Learning what a CoA-binding domain wants from a nanobody

The target is a CoA-binding domain-containing protein from Flavobacteriaceae.

Target sequence: MINVHTVSLYLSPHRQQEYYNYIIELKPQRVLFNPGTENPEFSQLLTSSRIWWENACTIVLLSTNQYQT

Starting nanobody, numbered sequentially along the chain: EVQLLESGGGLVQAGDSLRLSCAASGRTSDINDVGWFRQAPGKEREFVAAINWSGGSTYYADSVKGRFTISRDNAKNTVYLQMNSLKPEDTAIYYCAATPPVTVTGRYNERVYLYWGQGTQVTVSS

Predicted starting complex, target first:
């Protein structure tokens, strides 16, 4: 089984809705909400599915070597 | 939704070339990467090649590097897989697949592909 580590969202909250099931079924270790994509509805679904999430800029995390958590 | 339709498969001899086409229709703005996977009888499906829809960057499995070329025709919403120097071990059903507009690590991983074609058979005889 090949695991998915991180899903990074650049979609607006409205556009995210059609991909909720796709993302949850991937069972990623983490979902990142980049600036402007923050979505409390989806965050709550991820928490209920035991998927870690955070509001963070993917490029900043990579640039500062903080992508590990 | 996105629909993908493969074509161009067939029976060829070792050393021949063949070009597969993958025509995309529907909400093609909802495509991030297009990839080709193949499945030989009795084997698991494996990654062959991928192209980023907008930027055109290409990616290949080691087993096909130098022999296969993936490309896109923007005007036709079509991705091609040019397969040169074909070998009997290239015999498989070839599937076209696409990822949605969600950035995911692992374009080699079939699990990240949401949209799939029905497949086209390629048979390479010795």
């Amino acid at each position: 089984m090949i695991n998915v580590h991180t899903v990074s969202l650049y979609l607006s909250p409205h556009r995210q809705q059609e991909y909720y099931n796709y993302i949850i079924e991937l069972k990623p270790q983490r979902v990142l909400f980049n600036p402007g994509t923050e979505n409390p509805e989806f965050s709550q679904l991820l928490t209920s599915s035991r998927i870690w999430w955070e509001n963070a800029c993917t490029i900043v995390l990579l640039s500062t070597n903080q992508y590990q958590t | 939704e996105v629909q993908l339709l493969e074509s161009g498969g067939g029976l060829v001899q070792a050393g021949d070339s063949l070009r597969l086409s993958c025509a995309a229709s529907g909400r093609t703005s909802d495509i991030n990467d297009v990839g080709w996977f193949r499945q030989a009888p009795g084997k698991e499906r494996e990654f062959v090649a991928a192209i980023n829809w907008s930027g055109g960057s290409t990616y290949y499995a080691d087993s096909v590097k130098g022999r296969f070329t993936i490309s896109r025709d923007n005007a036709k919403n079509t991705v091609y897989l040019q397969m040169n120097s074909l070998k009997p071990e290239d015999t498989a059903i070839y599937y076209c697949a696409a990822t949605p507009p969600v950035t995911v690590t692992g374009r080699y991983n079939e699990r990240v592909y949401l949209y799939w074609g029905q497949g086209t058979q390629v048979t390479v005889s010795s």

Every structure and binding effect described here is computed, not measured in a laboratory.

Does combining P100->Y with Y115->V reduce the binder's predicted affinity for the target? Both positions lie in CDR3. In the starting design, which is the first working design, P100 rests against the target's Y19 and Y22, while Y115 only grazes Y19.

Result: Yes, predicted affinity falls sharply, and the working design is unchanged. The mutant gives no reliable modelled pose, so there are no new contacts to explain the drop.

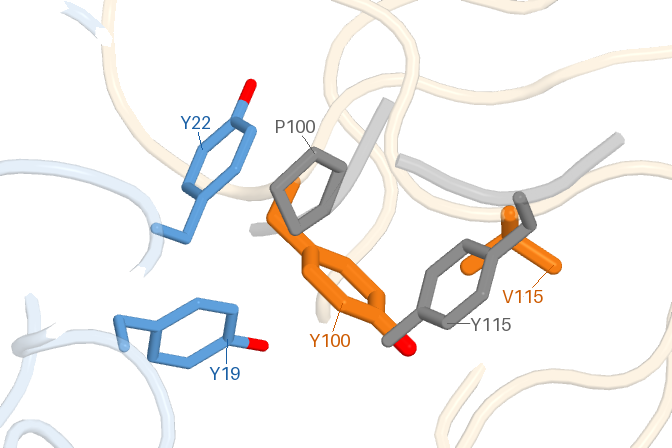
Close-up of P100->Y and Y115->V near the target's Y19 and Y22, with the old side chains gray, the new ones orange and the target's residues blue. These views use one predicted model apiece and draw its polar contacts as dashes; a bond that most other predictions lack is treated as absent in the text.

Is the P101->L, R111->Y mutant a predicted improvement over the working design for binding the target? P101, in CDR3, touches the target's L11 and Y19. R111, near the end of the same loop, uses its side chain to hydrogen-bond to the backbone of the target's I2, E25 and L26.

Result: No, it's a predicted step backward, and neither mutation is kept. L101 has only light contact with L11, and Y111 only light contact with L26. V102 also loses the target's I23, and N109 loses its packing against I2. The likely reason is this wider loss of contact, though the two mutations can't be separated.

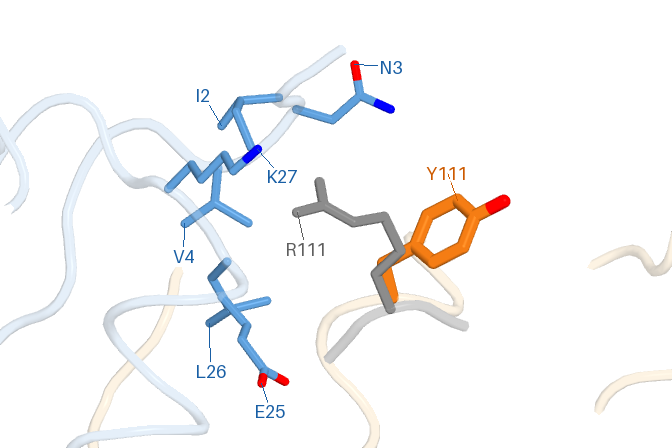
Close-up of R111->Y near the target's I2, N3, V4, E25, L26 and K27.

I'm curious whether T103->E with T105->D is predicted to leave the target bound more firmly than the working design does. In CDR3, T103 shares a backbone-to-backbone hydrogen bond with the target's S8, and T105 lightly touches V4, H5 and T6.

Result: Yes, more firmly, by prediction. E103 and D105 both enter the working design. E103 keeps the bond to S8 and adds side-chain contact with S8 and Y10. D105 rests on H5, and its side chain hydrogen-bonds to the backbone of H5 and T6. These added contacts probably help, but the pair was tested only together.

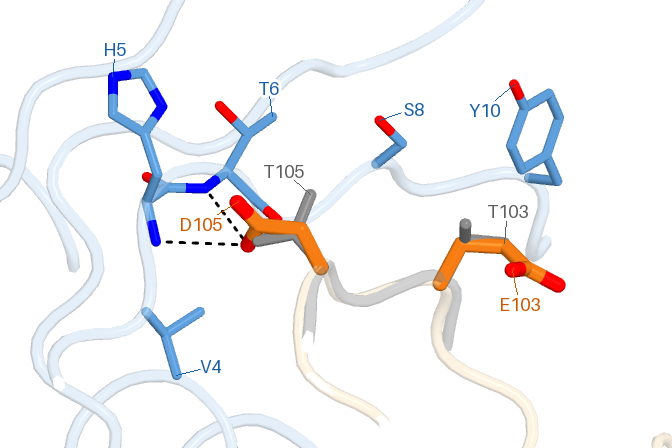
Close-up of T103->E and T105->D near the target's V4, H5, T6, S8 and Y10.

I'd welcome your opinion on whether P101->I with D105->S pushes the predicted affinity of the binder up or down. P101 lies against the target's Y19, and D105 has the H5 and T6 contacts just described.

Result: Neither direction, it seems; the prediction is about level, so P101 and D105 stay. The pose shifts. I101 now meets V7, Y22 and I23, and S105 hydrogen-bonds to Q68. R27 loses its salt bridge with the target's E18, and V102 loses Y19 and Y22. New apolar contacts may offset those losses.

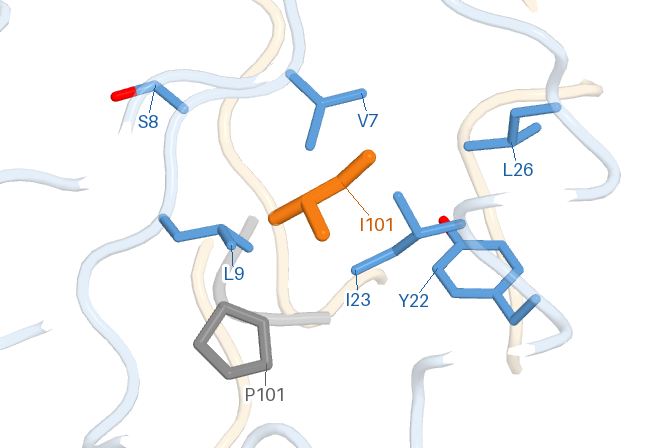
Close-up of P101->I near the target's V7, S8, L9, Y22, I23 and L26, with the old binder laid onto the new pose.

Does V102->T with R111->Q reduce the binder's predicted affinity for the target? V102, in CDR3, nestles against the target's Y19, Y22 and I23. R111 touches M1, and its side chain hydrogen-bonds to the backbone of I2 and L26.

Result: Yes, predicted affinity decreases, and the working design stands. T102 makes only light contacts, with V7, S8, L9, Y22 and I23. Q111 keeps M1 but loses the hydrogen bonds, and E103 no longer packs against S8. Threonine's polarity may suit the apolar patch poorly, though R111->Q could share the blame.

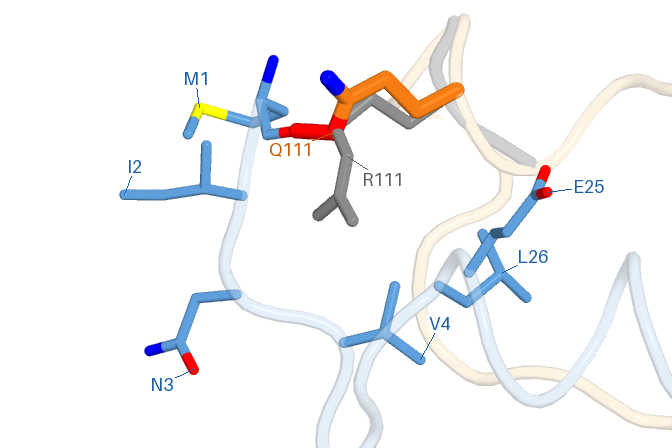
Close-up of R111->Q near the target's M1, I2, N3, V4, E25 and L26.

Is the E103->Q, R111->I mutant a predicted improvement over the working design for binding the target? E103 bonds backbone to backbone with the target's S8 and touches S8 and Y10. R111 has the M1, I2 and L26 contacts described above.

Result: No, it's predicted to be on par, and neither mutation is adopted. Q103 keeps all of E103's contacts, which suggests that a negative charge isn't essential there. I111 swaps the hydrogen bonds for contact with L26, while D105 loses its bond to T6.

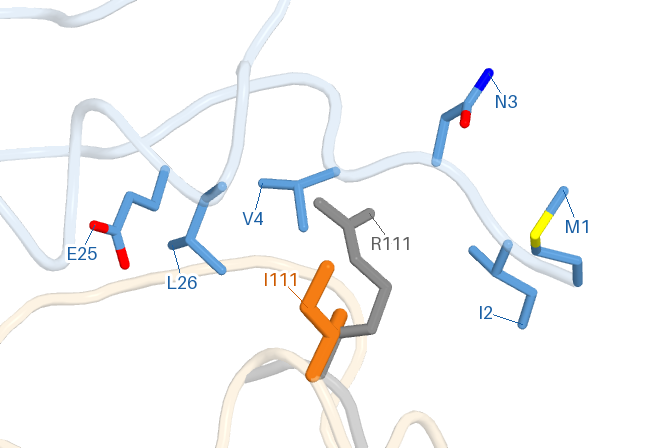
Close-up of R111->I near the target's M1, I2, N3, V4, E25 and L26.

I'm curious, and would appreciate your insight, about whether R111->H with L114->P is predicted to leave the target bound more firmly than the working design does. R111 still reaches M1, I2 and L26. L114, at the far end of CDR3, packs against the target's Y19 and Y22.

Result: No, just as firmly, according to the prediction, so R111 and L114 remain. H111 touches I2, and P114 keeps Y22 but not Y19. V112 gains L26, while V104 loses V7 and N109 loses its hydrogen bond to I2. Gains and losses may roughly cancel.

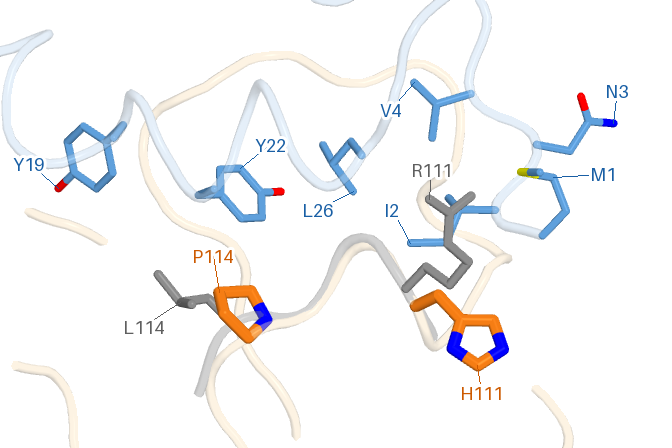
Close-up of R111->H and L114->P near the target's M1, I2, N3, V4, Y19, Y22 and L26.

Would E103->H with R111->P push the predicted affinity of the binder up or down? E103 contacts the target's S8 and Y10, and R111 contacts M1, I2 and L26.

Result: Neither, as far as the prediction can tell, and the working design is kept. H103 retains the S8 bond and the contacts with S8 and Y10, so another side chain able to reach them seems acceptable. P111 loses the hydrogen bonds but rests on I2.

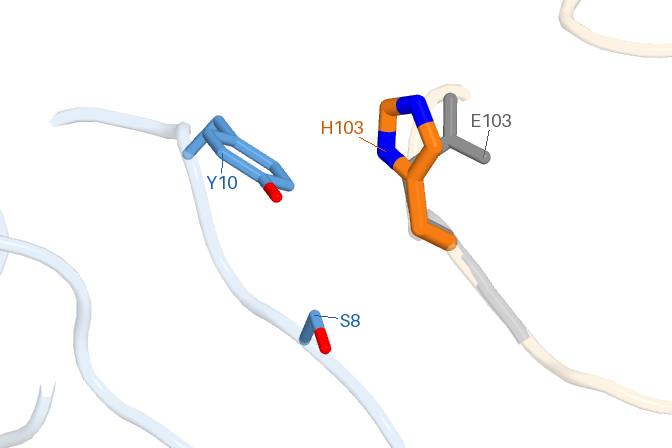
Close-up of E103->H near the target's S8 and Y10.

Does D30->P with D105->Y reduce the binder's predicted affinity for the target? D30, in CDR1, forms a salt bridge with the target's R15 and a hydrogen bond to Y19, though it also sits near the like-charged E18. D105 holds H5 and T6.

Result: Yes, affinity is predicted to decrease, and both aspartates stay. P30 only brushes R15 and Y19, and Y105 turns to Y67. Uncharged proline cannot form the salt bridge, a plausible reason, but the change at D105 may matter as much.

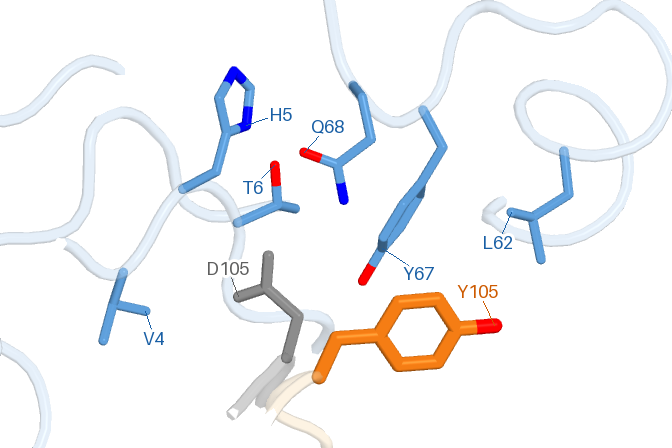
Close-up of D105->Y near the target's V4, H5, T6, L62, Y67 and Q68.

Is the V102->I, N109->V mutant a predicted improvement over the working design for binding the target? V102 packs against the target's Y19, Y22 and I23. N109, later in CDR3, touches I2 and hydrogen-bonds to its backbone through the side chain.

Result: Yes, a predicted improvement, and the working design now carries I102 and V109. I102 keeps all three partners, and V109 lightly touches I2 and V4. D105 gains contact with T6, while V104 loses V7 and R111 loses its bond to I2. Isoleucine's extra apolar bulk may help, but the effect of N109->V isn't isolated.

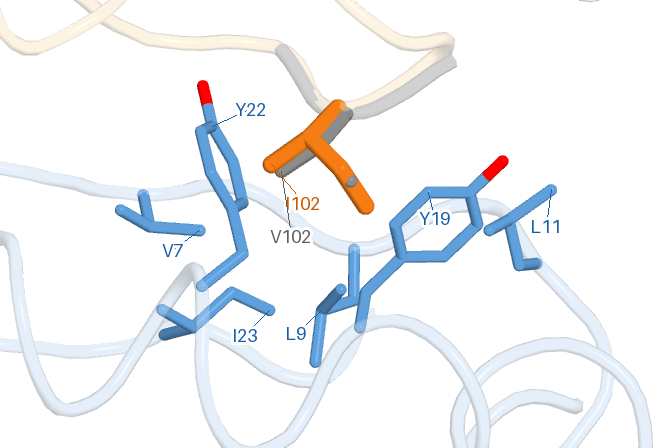
Close-up of V102->I near the target's V7, L9, L11, Y19, Y22 and I23.

I'm wondering whether R27->E with V104->L is predicted to leave the target bound more firmly than the working design does. R27, in CDR1, forms a salt bridge with the target's E18 despite lying near the like-charged R15. V104, in CDR3, touches V4.

Result: No, less firmly, by prediction, so R27 and V104 are retained. E27 has no lasting contact, and L104 moves to V7. I102 loses I23, and D105 loses its packing on T6. Reversing the charge at position 27 removes the attraction to E18, which may contribute.

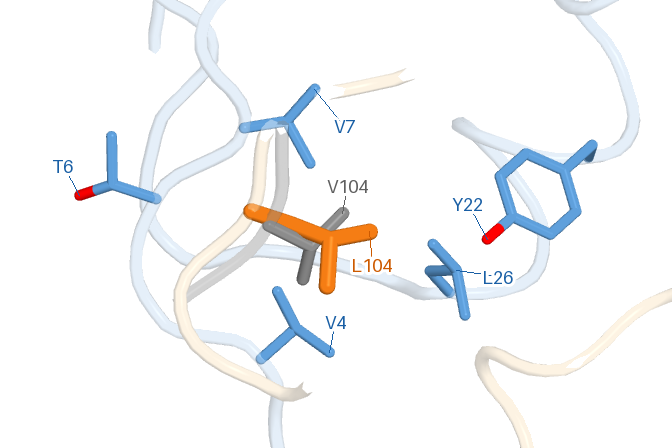
Close-up of V104->L near the target's V4, T6, V7, Y22 and L26.

What is your view: does V104->T with Y108->G push the predicted affinity of the binder up or down? V104 touches the target's V4, while Y108, also in CDR3, has no lasting contact with the target.

Result: Up, by prediction, and T104 and G108 join the working design. Yet T104 still touches V4, and G108 still touches nothing consistently. The contacts don't explain the gain.

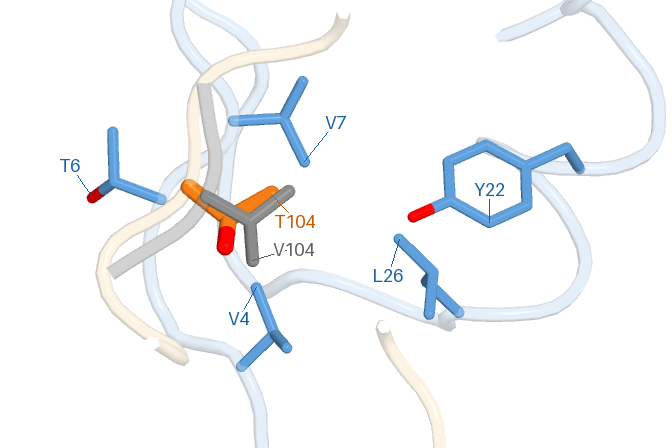
Close-up of V104->T near the target's V4, T6, V7, Y22 and L26.

Does R27->T with P101->Y reduce the binder's predicted affinity for the target? R27 pairs with the target's E18, and P101 rests on L11 and Y19.

Result: Yes, and the predicted drop is large, so the working design is untouched. No dependable pose emerges. Uncharged threonine cannot replace the salt bridge, but the larger tyrosine could equally be responsible.

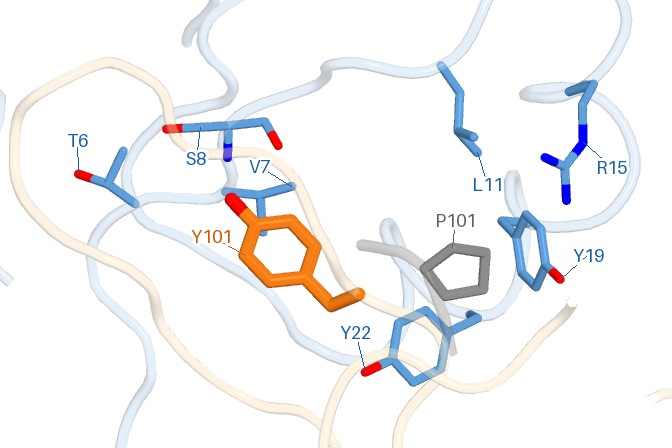
Close-up of P101->Y near the target's T6, V7, S8, L11, R15, Y19 and Y22, with the variant laid onto the earlier design's pose.

Is the P100->R, G106->A mutant a predicted improvement over the working design for binding the target? P100 packs against the target's Y19 and Y22, and G106, farther along CDR3, lightly touches V4.

Result: No, it's a large predicted step backward, and neither mutation is carried forward. The binder adopts a different pose. R100 only skims Y10, while A106 touches L62 and Y67 and makes a backbone hydrogen bond to Y67. Losing proline's contact with the two tyrosines may be part of the reason.

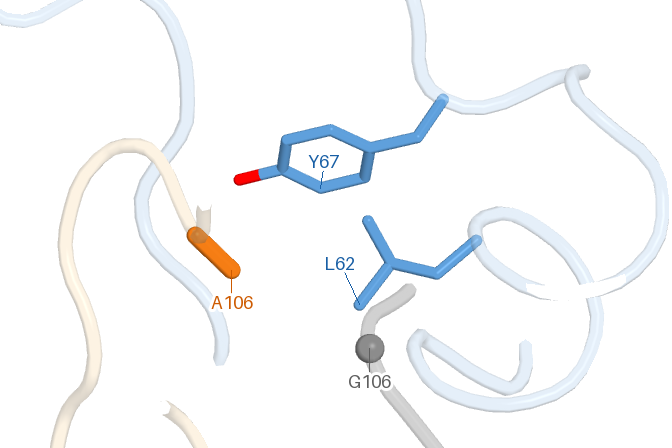
Close-up of G106->A near the target's L62 and Y67, with the old binder laid onto the new pose.

Is E103->A with D105->T predicted to leave the target bound more firmly than the working design does? E103 reaches the target's S8 and Y10. D105 touches H5, hydrogen-bonds through its side chain to the backbone of H5 and T6, and shares a backbone-to-backbone bond with T6.

Result: No, far less firmly, by prediction, so E103 and D105 stay. A103 keeps the S8 backbone bond and touches Y10, but no longer packs on S8. T105 keeps its hydrogen bonds and touches T6 and Y67 instead of H5. These modest changes don't fully explain so large a drop.

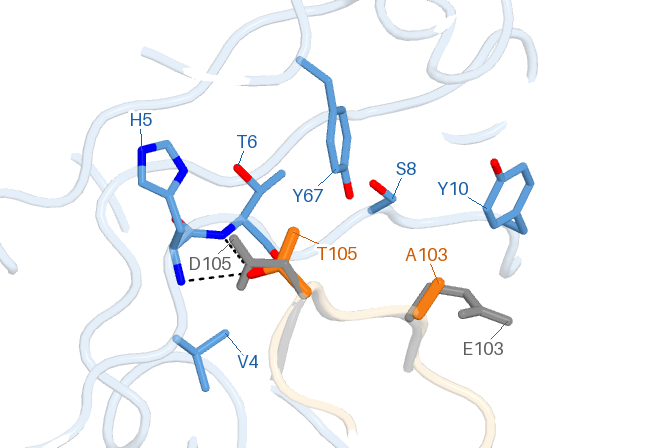
Close-up of D105->T and E103->A near the target's V4, H5, T6, S8, Y10 and Y67.

I'd welcome your opinion on whether D105->N with R111->T pushes the predicted affinity of the binder up or down. D105 holds the target's H5 and T6. R111 now packs on L26, and its side chain hydrogen-bonds to the backbone of E25 and L26.

Result: Down, by prediction, and the working design stays put. N105 keeps only a hydrogen bond to the backbone of H5, and T111 lightly touches Y22 and L26. Fewer polar links may explain the decline, with no way to divide it between the two mutations.

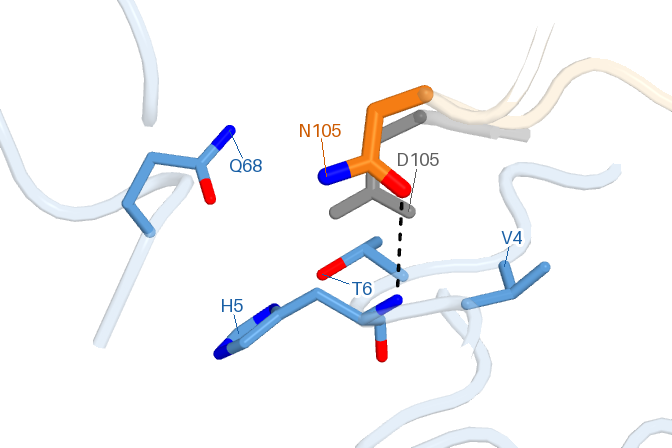
Close-up of D105->N near the target's V4, H5, T6 and Q68.

Does P100->A with P101->L reduce the binder's predicted affinity for the target? P100 covers the target's Y19 and Y22, and P101 covers L11 and Y19.

Result: Yes, predicted affinity drops steeply, and both prolines are kept. The model offers no trustworthy pose. Alanine is smaller than proline and offers less surface to the tyrosines, a possible but unproven factor.

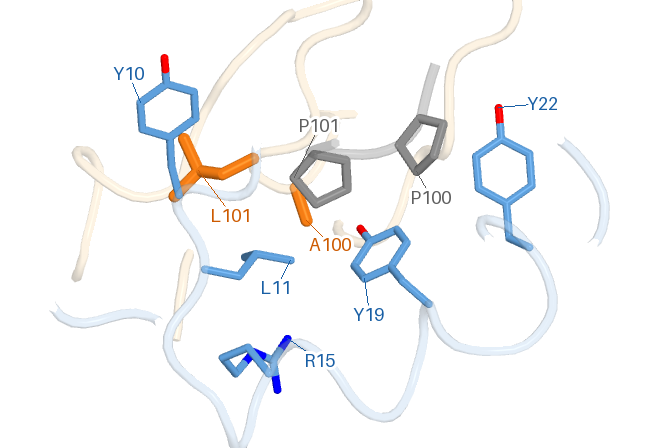
Close-up of P101->L and P100->A near the target's Y10, L11, R15, Y19 and Y22.

The best design overall is therefore the starting nanobody with V102->I, T103->E, V104->T, T105->D, Y108->G and N109->V. It is predicted to bind far better than the unmodified start.

Final design: EVQLLESGGGLVQAGDSLRLSCAASGRTSDINDVGWFRQAPGKEREFVAAINWSGGSTYYADSVKGRFTISRDNAKNTVYLQMNSLKPEDTAIYYCAATPPIETDGRGVERVYLYWGQGTQVTVSS

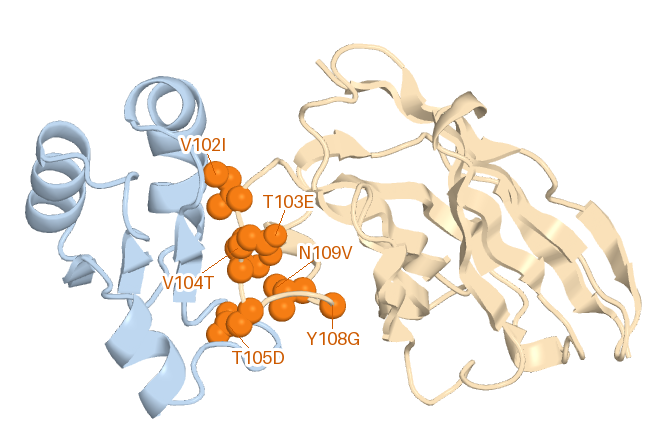
The whole final complex, with the target pale blue, the binder pale orange and the side chains that differ from the start shown as orange spheres.

So what does this target seem to want from a binder? The predictions favor a CDR3 that covers the target's L11, Y19, Y22 and I23 with compact apolar side chains. Keep P100: tyrosine, arginine and alanine all appear in mutants with large predicted losses, though always beside a second mutation. P101 is also best left alone, since leucine and tyrosine accompany losses and isoleucine only breaks even. At 102, favor isoleucine and be wary of polar threonine, though neither was tested alone.

Next to that patch, 103 suits a side chain that reaches S8 and Y10. Glutamate serves well, and glutamine and histidine look tolerable, but alanine is a risk. Aspartate at 105 suits the backbone of H5 and T6; asparagine, threonine and tyrosine accompany losses, while serine is level in a shifted pose. At 104, threonine appears in a better mutant and leucine in a worse one, though the contacts don't say why.

In CDR1, R27 and D30 offer charges that pair with E18 and R15, so neutral or reversed charges there are best avoided. That advice is tentative, because one mutant lost the R27 pairing without a clear penalty. R111 is more forgiving: isoleucine, histidine and proline hold level, while tyrosine, glutamine and threonine appear in weaker mutants, by prediction. Because every mutant changed two positions at once, testing these mutations singly would be the natural next step.